The target was deoxyuridine 5'-triphosphate nucleotidohydrolase from Geobacter metallireducens.

Target sequence: MERCVVKVRRVRGGDQNLPCYMTVHAAGMDLCADLVDDLVLNPGERKLVPTGLAIALPDGFEAQIRPRSGLALKHGIALVNSPGTIDPDYRGEIGVILINHGSEPFVVRRGERIAQMVFAPFARAELVEVDELDETARGEGGFGHTGR

Starting antibody Fv, numbered sequentially along each chain: VH: EVQLVESGGGLVQPGGSLRLSCAASGFTFSDYLMNWVRQAPGKGLEWVGEIYSDLMVGTTHYAESVKGRFTISRDDSKNSLYLQMNSLKTEDTAVYYCARSKPKLNGLVFYTDGLDPWGQGTTVTVSS VL: DIVMTQTPLSLSVTPGQPASISCKSSQSLVIYKGKSALNWVLQKPGQSPQRLIYESSNRDSGVPDRFSGSGSGTDFTLKISRVEAEDVGVYYCMQSLYLPTFGQGTKLEIK

This is the structural model for those sequences.
Amino acid sequence: MERCVVKVRRVRGGDQNLPCYMTVHAAGMDLCADLVDDLVLNPGERKLVPTGLAIALPDGFEAQIRPRSGLALKHGIALVNSPGTIDPDYRGEIGVILINHGSEPFVVRRGERIAQMVFAPFARAELVEVDELDETARGEGGFGHTGR
Amino acid sequence: EVQLVESGGGLVQPGGSLRLSCAASGFTFSDYLMNWVRQAPGKGLEWVGEIYSDLMVGTTHYAESVKGRFTISRDDSKNSLYLQMNSLKTEDTAVYYCARSKPKLNGLVFYTDGLDPWGQGTTVTVSS
Amino acid sequence: DIVMTQTPLSLSVTPGQPASISCKSSQSLVIYKGKSALNWVLQKPGQSPQRLIYESSNRDSGVPDRFSGSGSGTDFTLKISRVEAEDVGVYYCMQSLYLPTFGQGTKLEIK
């Protein structure tokens, strides 16, 4: 499994937990809320929740921020600004907009795991305009010219 | 017209307390972060702290020099920002400005567009 | 804290001549392509500060065209193409990425 070194900074200092992988094979790390006090998120409300973290990615890698499925299923909590991409040269604090699509108030605890962060290599596309796109072998029924 | 007007400055002894107010008008106050910035006589500008609106996470952040002594609060129903200053020191002598900042989000990257506008300032003198 | 360093700290300029003020940050302030969370503020004598430039190069409404901001990342410049008498005052750079901090200020005087 390839590793990339990601620098992380606590933007206000403090002692919040850094993200970590929950299991050896997990694709994402959990991001935690950097709150002074617990936040009540009423049905239909959205709030920008700070993470207290900024990251520096190596060239050729991105970070994406995605919902936690447990919060979505159990409480109807979603991310308004997901999936969001963090480019290698961005240095601002990661902020997560939570929305409560549930029917009950939800309390975001200080240090609550509110999102997951996934790191991936990316490609820069070079677009080449053509007059026609090639037909696919599957669309042509397999072997032969009639696959046409 | 967007306006910010500070009040509550005065003379206070070291160890004393003082409460500053900032009255805002001409914009939707609850949409913005609010800041306090100070300027000691003959010196440059020093950020004191900020407060987010209730629409955002309503947290406060402070410069290290005032942390634990100053408390920022706001009342969105009155379009008002407050600075409670306790355990004042002579080095807290300054003109205190309130200033507005607009929250910005580029995807997931949060920042502000600086401080605009600024109030006229209110003077705090901490002296025996 | 993000440290902001201005040079020069004082500047005397003949009216009609250009002026340039440098600001360096202790870390990158990039927020998106070509823009940084770097602002320029002018405090005229006896007045409150006023914002001139935000996002490194965006001029505020009512700010004359002779003011321009440039740079990205850690190195920034404020240029005044032709200094006028009303430009006197102290110029500050400030970062607004997080926990705002100011440069020391540059005093502009007319020679």

Every structure here, and every gain, loss or tie in binding, was computed rather than measured.

Round 1 tried heavy-chain Leu108→Ile, and predicted affinity improved greatly. In CDR-H3, leucine had rested against target Ile65 and Gly84, with a backbone hydrogen bond to Gly95. Isoleucine kept these and also met target Asn81, Ile86 and Val96. The wider contact was not necessarily the cause: branching at the beta carbon favors an extended backbone, which may have suited pairing with the target strand. This variant became the parent sequence.

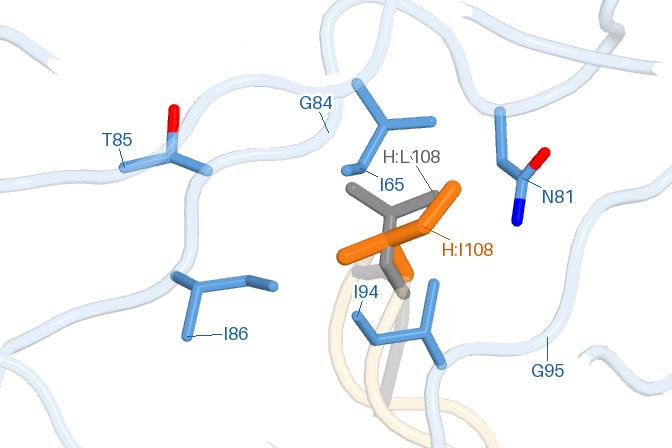
Heavy-chain Leu108→Ile, with the old side chain gray, the new one orange, and target residues including Ile65, Gly84, Ile86 and Gly95 blue. Each close-up shows one of several predicted models, with close polar atoms joined by dashes; the text counts only contacts that most of the models share.

Under light-chain Ile31→Leu in round 2, computed affinity moved downward. Either side chain in this CDR-L1 position only grazed target Tyr90. Elsewhere, light-chain Ser28 gained contact with target Arg91, and light-chain Tyr98 a hydrogen bond to target Arg9, so the contacts did not explain the loss. The swap was dropped.

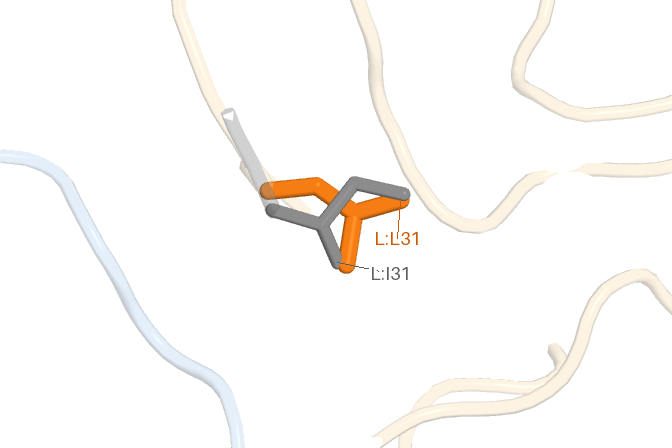
Light-chain Ile31→Leu, with no target residue near enough to be drawn.

Round 3 considered light-chain Tyr98→Gly, which was predicted to worsen binding greatly. This CDR-L3 tyrosine had lain against target Arg9, Val11, Ala54, Arg91 and Gly92 and hydrogen-bonded to the Arg91 backbone. Glycine merely brushed Val11, and light-chain Val30 lost its own backbone bond to Arg91. The ring probably both covered this patch and steadied the neighboring loop. Tyrosine stayed.

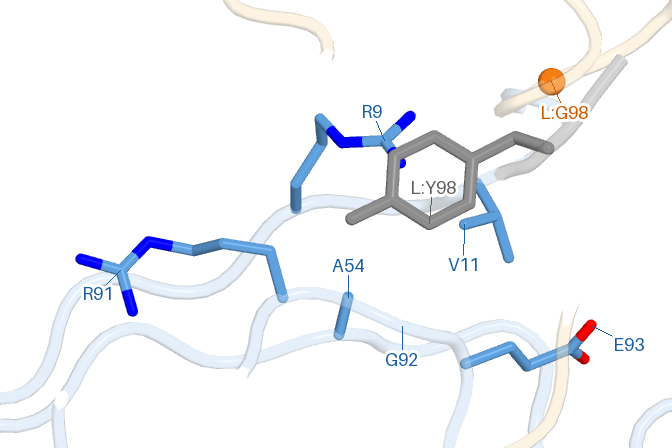
Light-chain Tyr98→Gly beside target Arg9, Val11, Ala54 and Arg91.

Round 4 combined heavy-chain Asp54→Asn + Met56→Glu with light-chain Leu97→Ile + Tyr98→Phe, and predicted affinity was severely compromised. The complex could not be modelled reliably, leaving only the old contacts to reason from. The heavy-chain swaps removed the charge that had paired with target Lys47 and put a carboxylate where methionine had met target Leu48. The light-chain swaps reshaped a contact with target Arg91 and Gly92 and deleted the tyrosine hydroxyl. Any of these could have contributed, and none was kept.

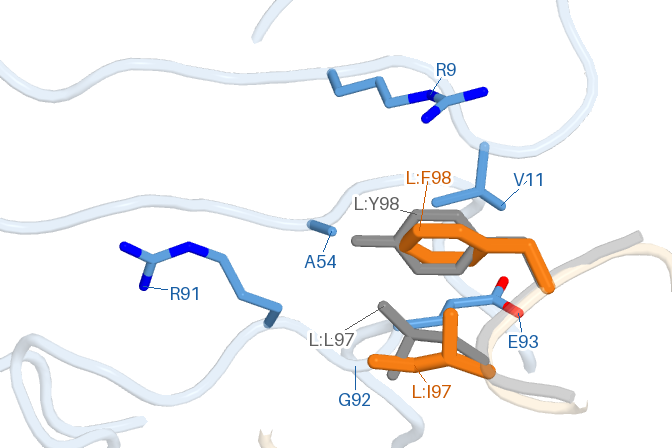
Light-chain Leu97→Ile + Tyr98→Phe near target Arg9, Val11, Arg91 and Gly92.

With heavy-chain Asn106→Phe in round 5, modelled affinity hardly moved. The CDR-H3 asparagine had skimmed target Tyr90, whereas phenylalanine settled against it. Meanwhile, heavy-chain Leu55 lost touch with target Arg46, and heavy-chain Ile108 with target Val96. The new ring contact was apparently either offset or worth little, and the parent sequence stood.

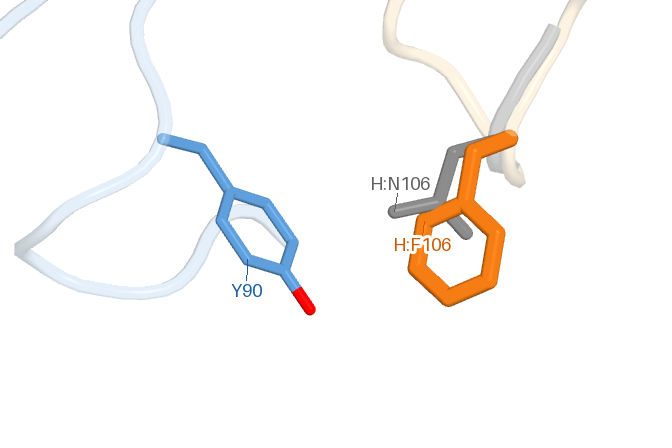
Heavy-chain Asn106→Phe beside target Tyr90.

Round 6 took up heavy-chain Asn106→Tyr, which left predicted binding about the same. Tyrosine also turned the glancing contact with target Tyr90 into a fuller one, this time without losses elsewhere. Taken together, the aromatic swaps suggested that covering Tyr90 from this position added little. Asparagine remained.

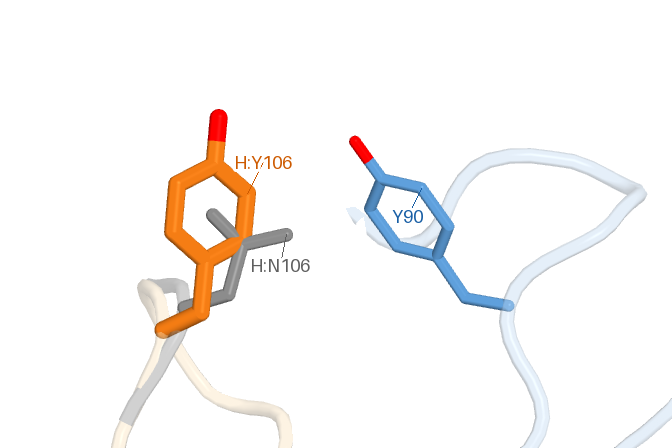
Heavy-chain Asn106→Tyr beside target Tyr90.

For heavy-chain Leu55→Phe in round 7, predicted affinity improved. In CDR-H2, leucine had touched target Arg46 and formed a backbone hydrogen bond with Leu48. Phenylalanine preserved both while spreading onto target Lys47, Leu48 and Ile97. Arginine and lysine have long hydrocarbon stems beneath their charges, so a broad ring plausibly suited the surface they shared with their aliphatic neighbors. The swap entered the parent sequence.

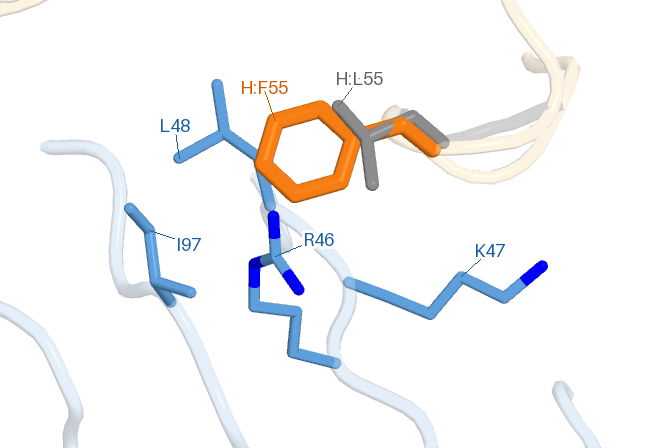
Heavy-chain Leu55→Phe with target Arg46, Lys47, Leu48 and Ile97.

Under heavy-chain Pro103→Leu + light-chain Ile31→Val in round 8, computed affinity moved upward. The CDR-H3 proline had made no lasting contact, but leucine reached target Leu48. The light-chain valine, like isoleucine, only grazed target Tyr90. Heavy-chain Val109 and Phe110 gained contact with target Glu93, and Phe110 with target Pro50, while some contacts with target Tyr90 and Ile97 disappeared. New hydrophobic packing or a backbone freed from proline might explain the gain, but neither swap was tested alone. Both were carried forward.

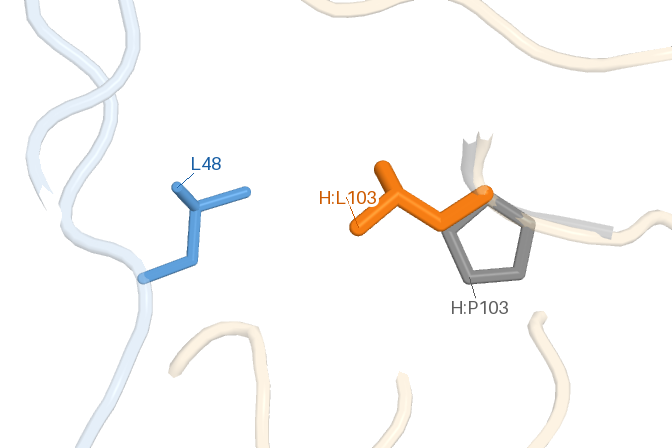
Heavy-chain Pro103→Leu beside target Leu48.

Round 9 brought heavy-chain Met56→Val + Asn106→Thr with light-chain Leu97→Ala + Tyr98→Gly, which were predicted to weaken binding sharply. On the heavy chain, Val56 still met target Leu48, but Thr106 lost the contact that asparagine had by then made with target Tyr90. On the light chain, Ala97 no longer reached target Arg91, and Gly98 gave up nearly all of the tyrosine's patch. Round 3 made the missing ring the likeliest cause, without clearing the other swaps. The set was discarded.

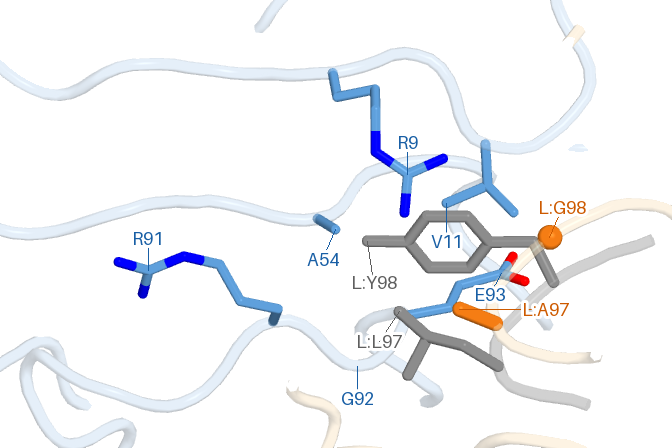
Light-chain Leu97→Ala + Tyr98→Gly near target Arg9, Val11, Ala54 and Arg91.

Round 10 joined heavy-chain Val57→Ala + Thr59→Asn to light-chain Tyr32→Val + Leu97→Ile, and predicted affinity improved. In CDR-H2, threonine had only brushed target Val36. Asparagine hydrogen-bonded to the backbone of target Asp34 and Val36 and nestled against Leu35 and Val36, while heavy-chain Ala57 kept valine's contact with target Leu39. Light-chain Ile97 added target Gly92 to the existing Arg91 contact, and light-chain position 32 stayed at the fringe of target Tyr90.

An amide can both donate and accept hydrogen bonds, making it a natural partner for a loop's backbone. Asn59 was therefore a plausible contributor, although its effect was not isolated. All four swaps joined the parent sequence.

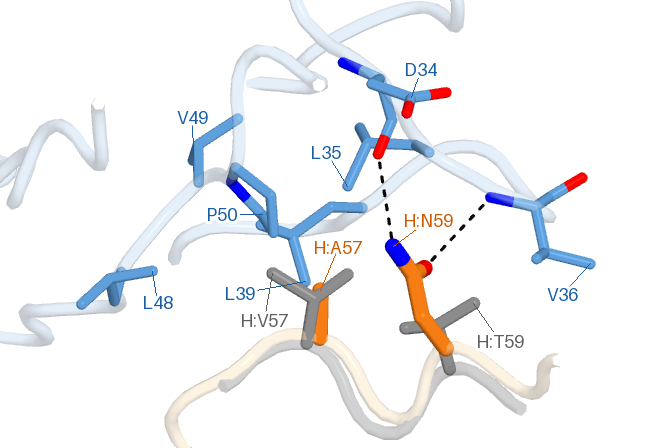
Heavy-chain Val57→Ala + Thr59→Asn with target Asp34, Leu35, Val36 and Leu39.

In round 11, under heavy-chain Leu105→Trp with light-chain Val32→Thr + Ile97→Leu + Tyr98→His, modelled affinity fell. Tryptophan leaned on target Asn81 and Ile97, where leucine had only skimmed Leu48 and Ile97. On the light chain, Thr32 stayed marginal and Leu97 lost target Gly92. Histidine kept the bond to the target Arg91 backbone and met Glu93, but let go of Arg9 and Ala54. The smaller ring may have cost more than tryptophan supplied, though the effects could not be separated. The parent sequence was retained.

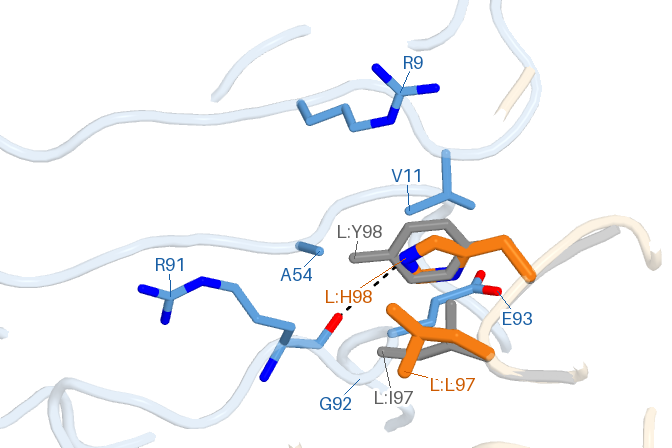
Light-chain Ile97→Leu + Tyr98→His near target Arg9, Val11, Arg91, Gly92 and Glu93.

Round 12 examined heavy-chain Ala57→Met + Leu103→Ile + Gly107→Ala with light-chain Leu99→Phe, which worsened predicted binding. Methionine extended beyond target Leu39 to Leu35, Val49 and Pro50, but heavy-chain Asn59 lost its contact with Leu35, and Ile103 scarcely reached target Leu48. Heavy-chain Ala107 kept the backbone bond to target Asn81, and light-chain Phe99 still met target Arg12. Methionine may have crowded Asn59, or CDR-H3 may have needed glycine's flexibility. None of the swaps was adopted.

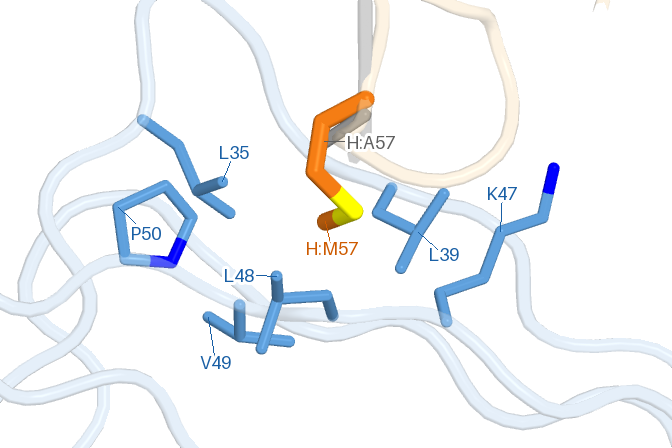
Heavy-chain Ala57→Met with target Leu35, Leu39, Val49 and Pro50.

For heavy-chain Leu103→Ile alone in round 13, predicted affinity was essentially unaltered. Isoleucine sat against target Leu48 as leucine had, and heavy-chain Met56 regained contact there. Either aliphatic shape seemed adequate, so the previous loss probably arose from the other swaps or their combination. Leucine stayed.

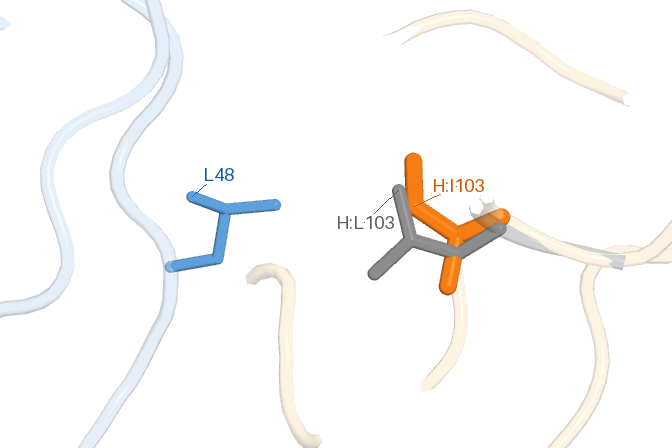
Heavy-chain Leu103→Ile beside target Leu48.

Under light-chain Tyr98→Arg in round 14, computed affinity moved downward. Arginine held on to target Val11 but lost the tyrosine's other packing and its bond to the Arg91 backbone. It also placed a positive charge near target Arg9, whose hydrogen bond with light-chain Gln27 vanished. Repulsion probably compounded the loss of the ring, and the swap was rejected.

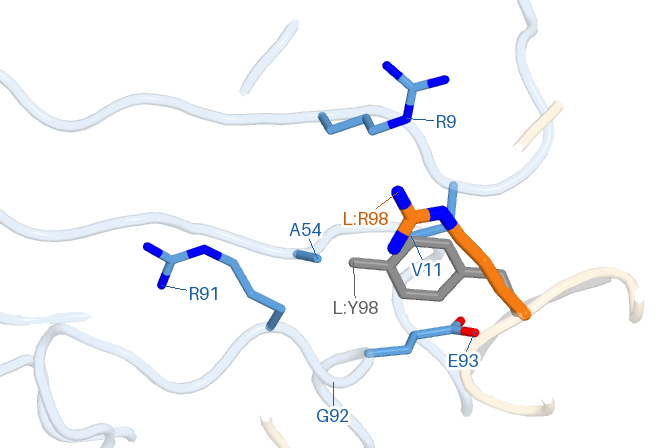
Light-chain Tyr98→Arg beside target Arg9, Val11, Ala54 and Arg91.

Round 15 considered heavy-chain Ile108→Thr, which was predicted to leave binding much as it was. Threonine retained target Ile65, Gly84 and the Gly95 backbone bond, but lost Asn81, Ile86 and Val96. Its contacts thus matched those of the original leucine, which had fared far worse than isoleucine, albeit in an earlier background. Because threonine and isoleucine are both beta-branched, shape near the backbone may have mattered more than breadth of contact. Isoleucine was kept.

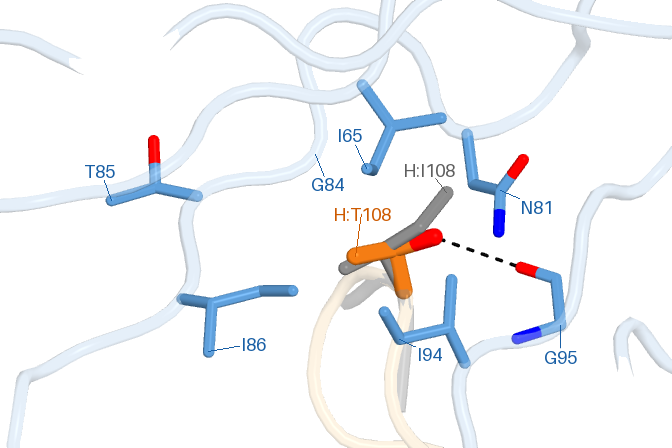
Heavy-chain Ile108→Thr with target Ile65, Asn81, Gly84, Ile86 and Gly95.

The best design overall was the parent sequence from round 10, predicted to bind far better than the start. It carried heavy-chain Leu55→Phe + Val57→Ala + Thr59→Asn + Pro103→Leu + Leu108→Ile and light-chain Ile31→Val + Tyr32→Val + Leu97→Ile, and its interface was modelled with confidence.

Final sequence: VH: EVQLVESGGGLVQPGGSLRLSCAASGFTFSDYLMNWVRQAPGKGLEWVGEIYSDFMAGNTHYAESVKGRFTISRDDSKNSLYLQMNSLKTEDTAVYYCARSKLKLNGIVFYTDGLDPWGQGTTVTVSS VL: DIVMTQTPLSLSVTPGQPASISCKSSQSLVVVKGKSALNWVLQKPGQSPQRLIYESSNRDSGVPDRFSGSGSGTDFTLKISRVEAEDVGVYYCMQSIYLPTFGQGTKLEIK

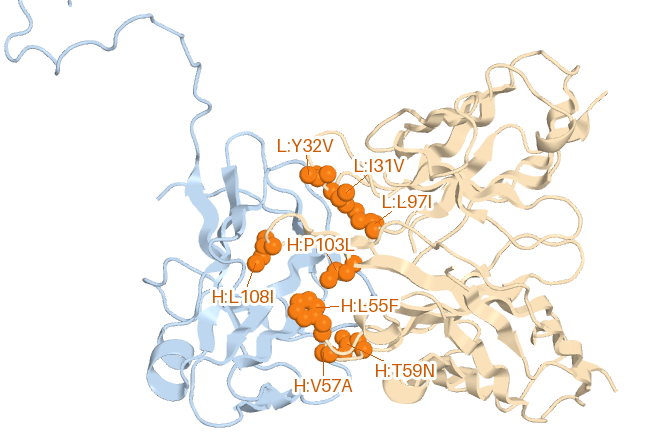
The whole final complex, with the target pale blue, the binder pale orange and side chains that differ from the start as orange spheres.

Against this target, the predictions favored backbone hydrogen bonds supported by well-fitted side chains. Single swaps gave the clearest evidence at three positions. Heavy-chain 108 did best with a beta-branched residue opposite target Gly95, heavy-chain 55 with an aromatic ring across target Arg46 to Leu48 and Ile97, and light-chain 98 with tyrosine among target Arg9, Val11, Ala54 and Arg91.

Grouped swaps gave less certain support to an amide at heavy-chain 59 facing the target's Asp34 to Val36 backbone, a small neighbor at 57, and leucine or isoleucine at 103 against target Leu48. The final model also retained backbone bonds from heavy-chain Phe110 to target Glu93 and from light-chain Val30 to target Arg91, along with the salt bridge between heavy-chain Asp54 and target Lys47.

The predictions disfavored removing the ring at light-chain 98, placing a positive charge there beside target Arg9, and using leucine at light-chain 31. Aromatic rings at heavy-chain 106 made more contact with target Tyr90 but brought no predicted benefit, so added contact alone was not a reason to keep a swap.